Biochemist: A proline in one of the loops of bacterial flavoredoxin sits among the side chains of two helices from an 88-residue minibinder. The flavoredoxin target is: MRKEPSGSRDGNVKRRPVRRMPENTRKTGVKCVWKPGAMLFPLPVVMITSMGKDGRPNICTVAWTGTICSDPPMVSISLRKERYSYDIIRGSREFVVNVPSVRQIRVTDYCGVVSGREVDKFEKTGLTPAPASAIKTPLILECPLNLECSVKKTLDLGSHTMFIAEVVAVQVNAGLMTPSGRLALEKAGLAAFAHGGYYALGKKLGFFGYSVQKKKSNRK

The starting binder, our first reference, is: SLADEKIDFRGMSIEEQLFALKKKASRLLYSGAPSKDVKNARDEFLREMRKAIKTAPPDDQKILAKAYRQSLPIFARALKQENELRRQ

Co-folded model of the target and the binder:
């Protein structure tokens, strides 16, 4: 079937798929050209806590985020200047990255579509602010992993400003620690964001380096 | 009030009990409750955590003991911070 020419489609204007492939007829090597857009998926989806001088903590959900450096440990988050959290974080130079489990995805979505300017998100969601270990900004107790961050730089990119931050402390649920001291993050029930949808992680497919691991021989 | 609410532990694991206790202390802290109420809730959480350490399997005792020691200064600093905000 001939596809009609359509208007612009990208993450900044409209969210429309260019084409759907039939489920039972997958054509190897056939490609459709899509408009340029913010299409790097899957992404983490996280709740960012911030707190200004008034001592009132706030939450905003961010998917434009990632680890950007291992040593020192650094992350980025990108925010529109219109977001309530933008001025708070710019002033405080701190935030917490709260990594939700699948059990927090509904409130994670809520915190991404409602402004903290209008509501107290901790009160509305029933999420619990709890003390951070190294910064003044509280974390979200319900989240299994919390990264305490200190802003080092900002970069204006256009629609978003990127906050570049050092991770100055990490808190994890004690139940995720093994007796050997390993963090069993695979048990945290992590989720991903992809093209407007939230997904649980599927089965483990391997570990880092497994593609070149020498297998033990059972030739005995 | 939140400070007077009792937590019903029936059917809760030790981990769920400790979570509920930390949640109560944290909510009191950030809701502006009197410092005495925050300290009482913190002390209940820490007391139950000490009990959990003593009854935990040996593999878990080291993890819980570290978490206990780390919790003391975290709550102390946060309460000092909140008290300073209230004086402004």

Structural biologist: That proline is target P131, and binder L29, Y30, I74, F75 and A78 gather around it. Helix 1 also meets target T128, L141 and E142, while helix 3 reaches K136, M177 and P179. All structures and binding outcomes here are computed, with no affinity measurement behind them.

Biochemist: What does the first trial, F75W/Q81H/L85I, do?

Structural biologist: It gives a better predicted binder and becomes the reference. W75 keeps an aromatic ring against P131. H81 still rests on target K136 but loses glutamine's hydrogen bond to its backbone, and I85 grazes target D54 as well as K53 and G55. No single edit can take the credit.

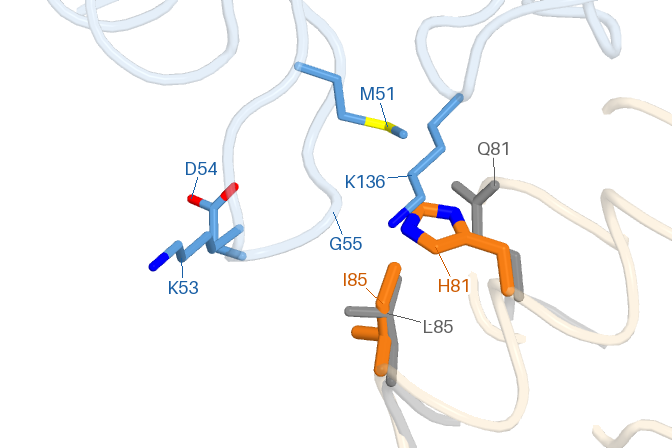
Q81H and L85I near target K53, D54, G55 and K136, with old side chains gray, new ones orange and target residues blue. These views use one predicted model apiece and draw its polar contacts as dashes; the text counts only contacts that most of the models share.

Biochemist: And F19Y/S26V/I63Q?

Structural biologist: Predicted affinity decreases sharply. Y19 keeps target L141 but loses E142, V26 stays against A130, and Q63 trades nonpolar contact with M177 for a hydrogen bond to the T178 backbone. Binder D59 and W75 also lose their contacts with P179 and P131, suggesting a wider shift.

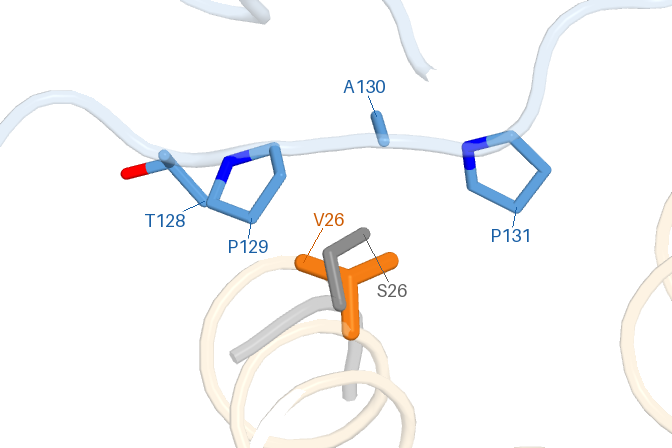
S26V beside target T128, P129, A130 and P131.

Biochemist: What about K23V/R27S/W75I?

Structural biologist: That comes out far behind in the prediction, with no reliable placement on the target. In the reference, K23 lies against target T128, R27 brushes it and W75 meets P131. All three replacements are smaller, so lost reach is plausible.

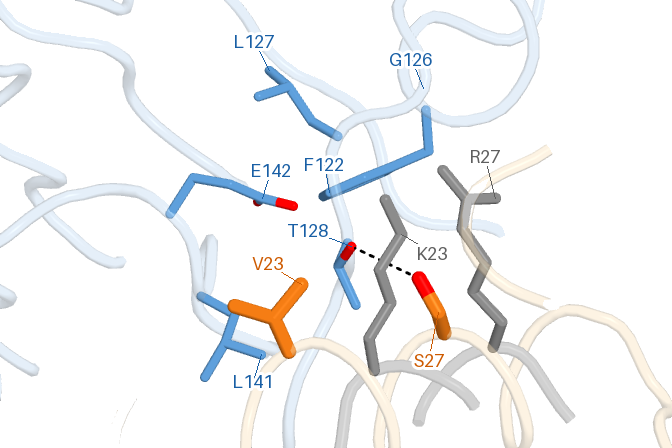
K23V and R27S near target G126, L127, T128 and E142.

Biochemist: How does E15D/K22L/W75F fare?

Structural biologist: Predicted affinity is essentially unchanged, so the reference stays. Position 15 has no stable contact either way, and leucine meets target L141 as lysine does. F75 lacks tryptophan's steady contact with P131, which seems dispensable in this combination.

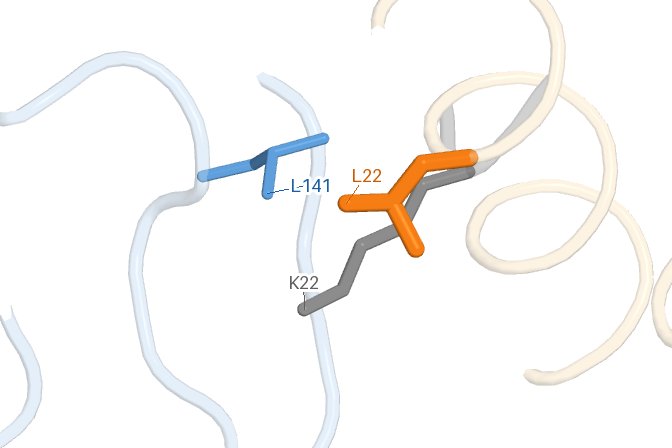
K22L next to target L141.

Biochemist: Then K23N/I63V/H81F?

Structural biologist: It is a much poorer predicted binder. Yet N23 adds a hydrogen bond to target T128, V63 touches A174 as well as M177, F81 meets I135 as well as K136, and binder I85 settles against target G55. These gains leave the decline unexplained.

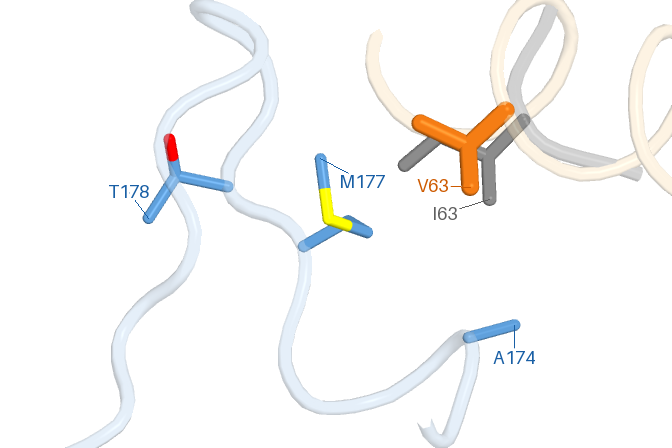
I63V near target A174, M177 and T178.

Biochemist: What happens with E15M/R27E/L29I?

Structural biologist: Predicted affinity decreases. M15 makes no lasting contact, I29 skims P131 as leucine does, and E27 sits more firmly on target T128, to which binder K23 gains a hydrogen bond. Reversing the charge at 27 might be unfavorable with target E142 nearby, but the contacts show no clear cause.

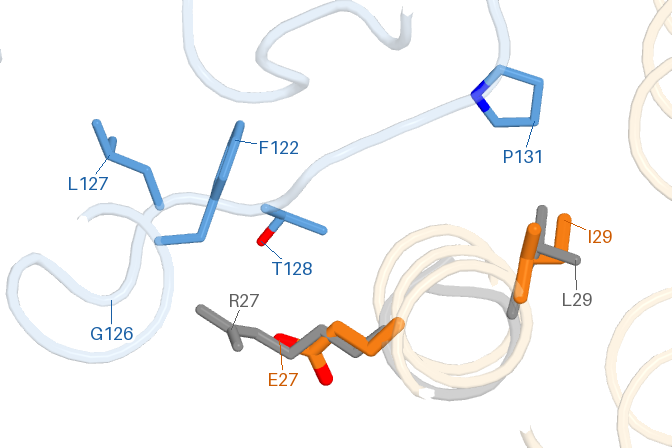
R27E and L29I with target G126, L127, T128 and P131.

Biochemist: And R27F/I74E/I85M?

Structural biologist: The prediction puts it far behind. F27 loses arginine's light touch on target T128, while M85 lies closer against target K53 and G55. E74 keeps S133 but exchanges P131 for A132. A carboxylate probably suits the proline ring less than isoleucine does, though the other edits may contribute.

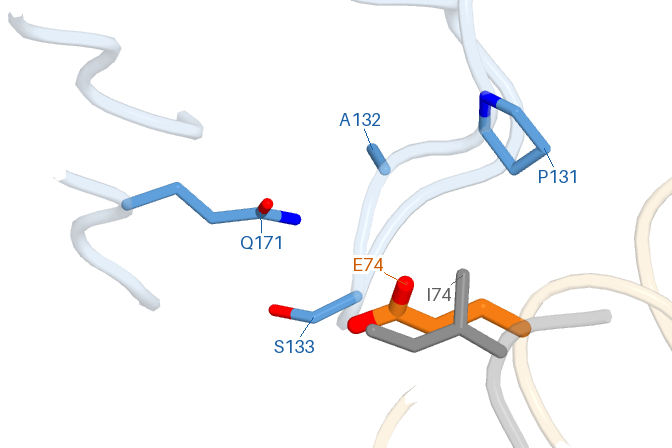
I74E beside target P131, A132 and S133.

Biochemist: What does Y30K do alone?

Structural biologist: Predicted affinity falls steeply, and the binder's position becomes uncertain. Tyrosine covers target P129, A130, P131 and P138, a nonpolar patch rich in proline. Aromatic faces fit well against proline rings, and a narrow, charged lysine presumably cannot replace that surface.

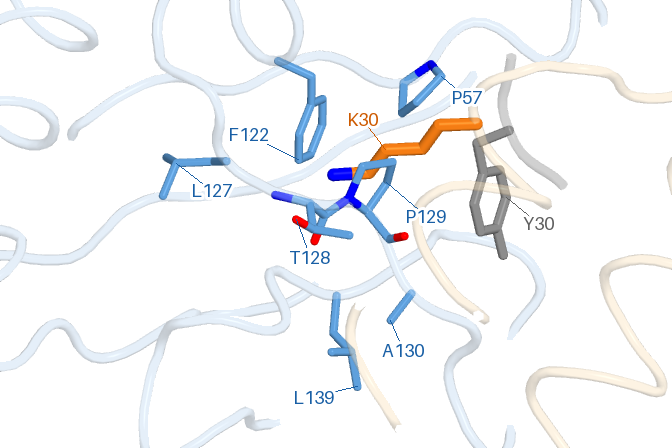
Y30K laid onto the earlier design's pose, near target T128, P129 and A130.

Biochemist: And I74F?

Structural biologist: It is a far poorer predicted binder, with no dependable model of the complex. Isoleucine fits against target P131 and S133. Phenylalanine is also nonpolar, so size or shape is the likely problem.

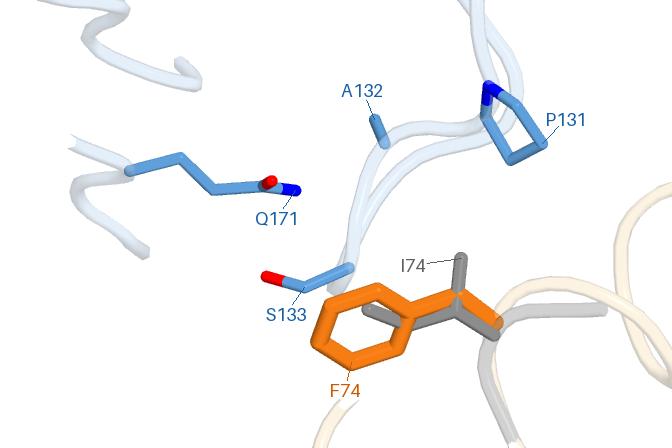
I74F with target P131, A132, S133 and Q171.

Biochemist: What about K22N/E44Q/K62P?

Structural biologist: This comes out ahead in the prediction and becomes the reference. N22 retains contact with target L141, and neither Q44 in helix 2 nor P62 in helix 3 holds a contact, just as before. Proline restricts the backbone, so an indirect effect is possible, but the edited residues' contacts do not explain the gain.

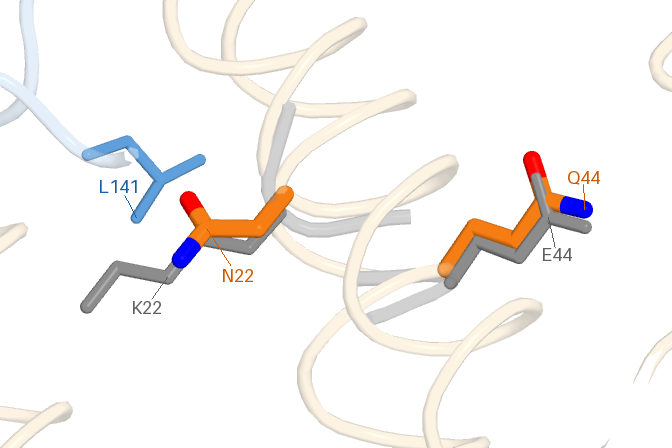
K22N and E44Q, with target L141 drawn.

Biochemist: How does I74H fare?

Structural biologist: Predicted affinity decreases greatly. Histidine keeps target S133 but loses P131. Together with the glutamate and phenylalanine variants, this suggests that position 74 needs a compact aliphatic side chain against the proline.

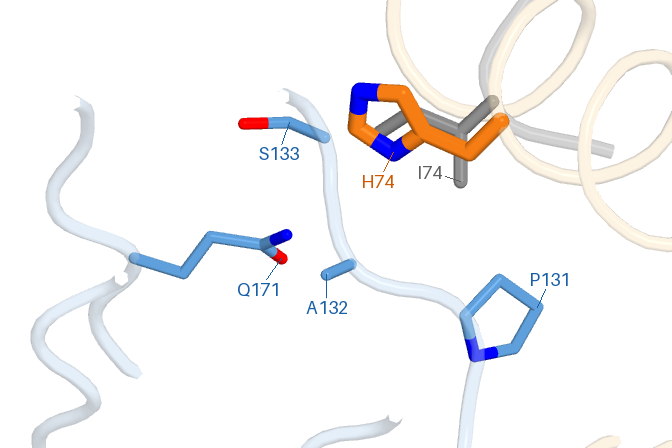
I74H near target P131, A132 and S133.

Biochemist: Then Y30M/I63V/I85W?

Structural biologist: It is a poorer predicted binder. M30 still covers target P129, A130, P131 and P138, but loses the contact with target M51 that tyrosine has in this reference. V63 keeps M177 and loses A174, while W85 only grazes target M51, G55 and K136. Elsewhere, binder L29 closes on P131, binder E84 forms a salt bridge with K136, and binder R77 moves its hydrogen bond from the backbone of S133 to that of I135. The smaller side chains at 30 and 63 may cost more than these changes return.

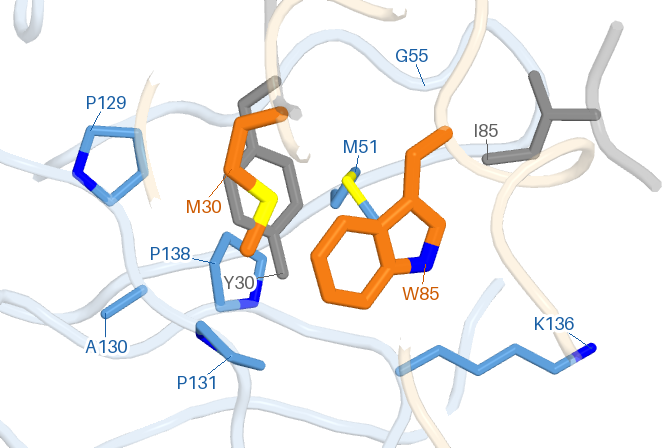
Y30M and I85W with target M51, G55, P131, K136 and P138.

Biochemist: And Q88S?

Structural biologist: The prediction is about level, and the reference stands. Neither residue makes a steady target contact from the end of the binder chain.

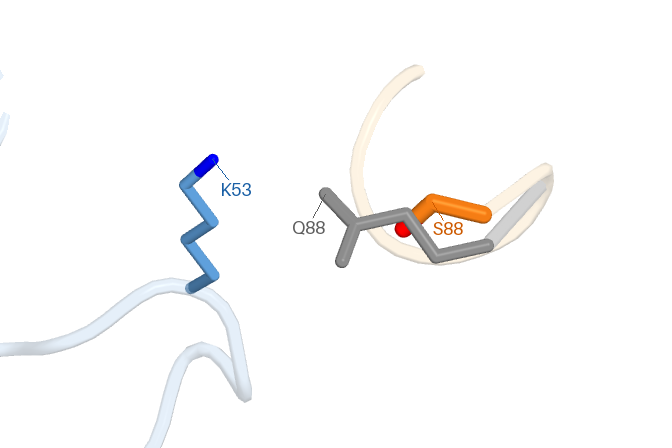
Q88S, with target K53 drawn.

Biochemist: What does K23T/W75V/Q88Y do?

Structural biologist: It falls far behind in the prediction, with no trustworthy binding arrangement. In this reference, K23 lies along target T128, hydrogen bonds to it and to the G126 backbone, and forms a salt bridge with E142. Threonine lacks the length and charge for all that. Valine also removes the ring that meets P131, and position 88 has no contact to lose.

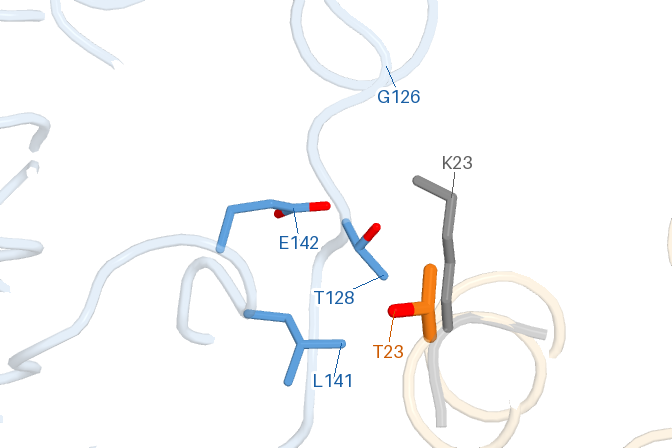
K23T laid onto the earlier design's pose, near target G126, T128 and E142.

Biochemist: What about A78M?

Structural biologist: Predicted affinity decreases. Both residues touch target P131, so the longer chain gains no new partner. I infer that space beside the proline favors alanine.

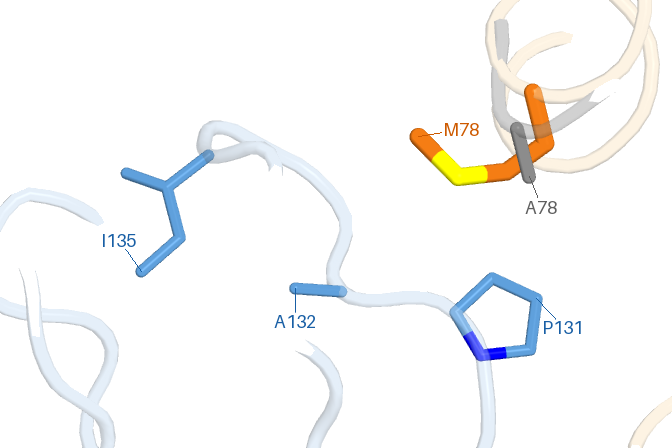
A78M beside target P131, A132 and I135.

Biochemist: And N22D/K23L/I63L?

Structural biologist: This is a much poorer predicted binder, whose docking is unresolved. Leucine at 23 cannot make lysine's hydrogen bonds or salt bridge. D22 brings negative charge to the position facing target L141, and L63 reshapes the side chain that meets A174 and M177. Any of these could contribute.

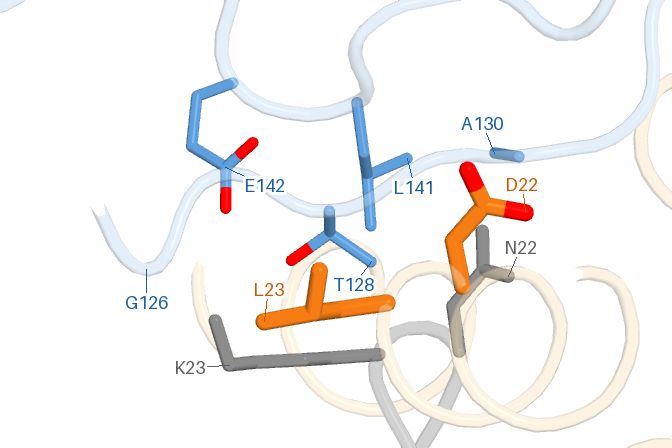
K23L and N22D laid onto the earlier design's pose, near target T128, L141 and E142.

Biochemist: How about K23E alone?

Structural biologist: Predicted affinity drops sharply, and no convincing complex emerges. Glutamate puts a negative charge where lysine pairs with target E142, and cannot donate a hydrogen bond to the G126 backbone. Valine, asparagine, threonine and leucine also appear here in far poorer predicted binders, consistent with a need for length and positive charge, though only this trial isolates the position.

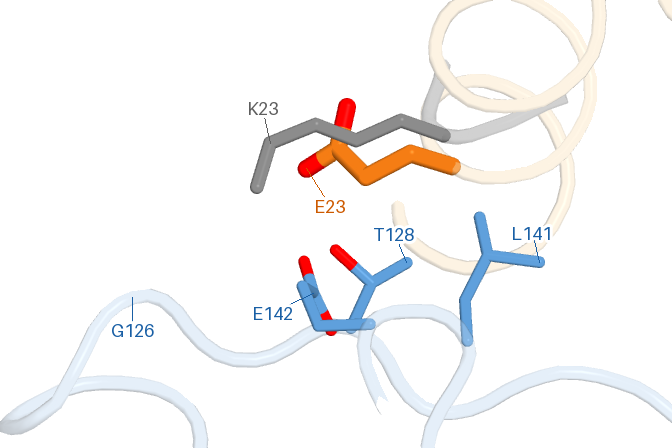
K23E laid onto the earlier design's pose, near target G126, T128 and E142.

Biochemist: What does E82M do?

Structural biologist: It comes out ahead in the prediction and becomes the reference. Glutamate makes no stable contact, whereas methionine lies against target M51 and G55, and binder Y30 gains target P57. A flexible nonpolar chain seems to extend the interface onto this loop.

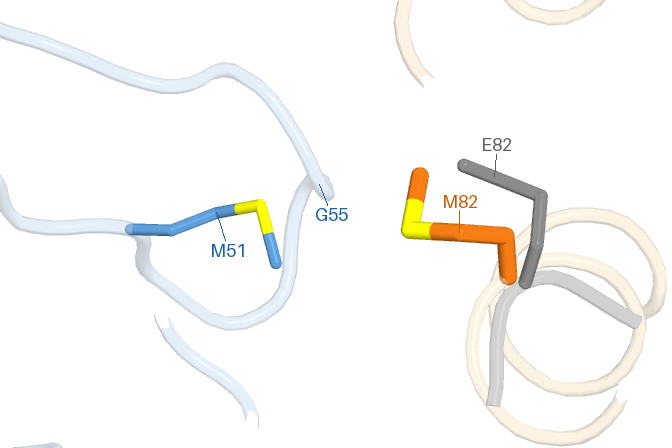
E82M next to target M51 and G55.

Biochemist: Which design is best overall?

Structural biologist: That one, carrying K22N/E44Q/K62P/F75W/Q81H/E82M/L85I. It is a far better predicted binder than the start, with a confidently modelled interface. Its sequence is: SLADEKIDFRGMSIEEQLFALNKKASRLLYSGAPSKDVKNARDQFLREMRKAIKTAPPDDQPILAKAYRQSLPIWARALKHMNEIRRQ

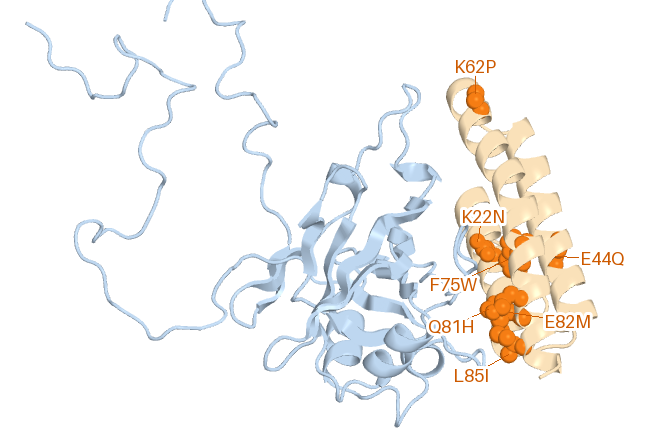
The whole final complex, target pale blue and binder pale orange, with side chains that differ from the start as orange spheres.

Biochemist: So what does this target want from a binder?

Structural biologist: The predictions favor a close nonpolar fit around target P131: binder Y30 spread across the prolines, a compact isoleucine at 74 and a small alanine at 78. They favor K23 for its length and charge toward target G126, T128 and E142, and methionine at 82 against target M51 and G55. Binder F19 on L141, I63 on M177, W75 on P131 and the backbone hydrogen bonds from R27 and R77 complete the main interface, though none is tested alone. The predictions argue against an acid at 23, lysine at 30, phenylalanine or histidine at 74, and added bulk at 78. They also caution against choosing an edit for new contacts alone, since several designs gain contacts and still come out behind.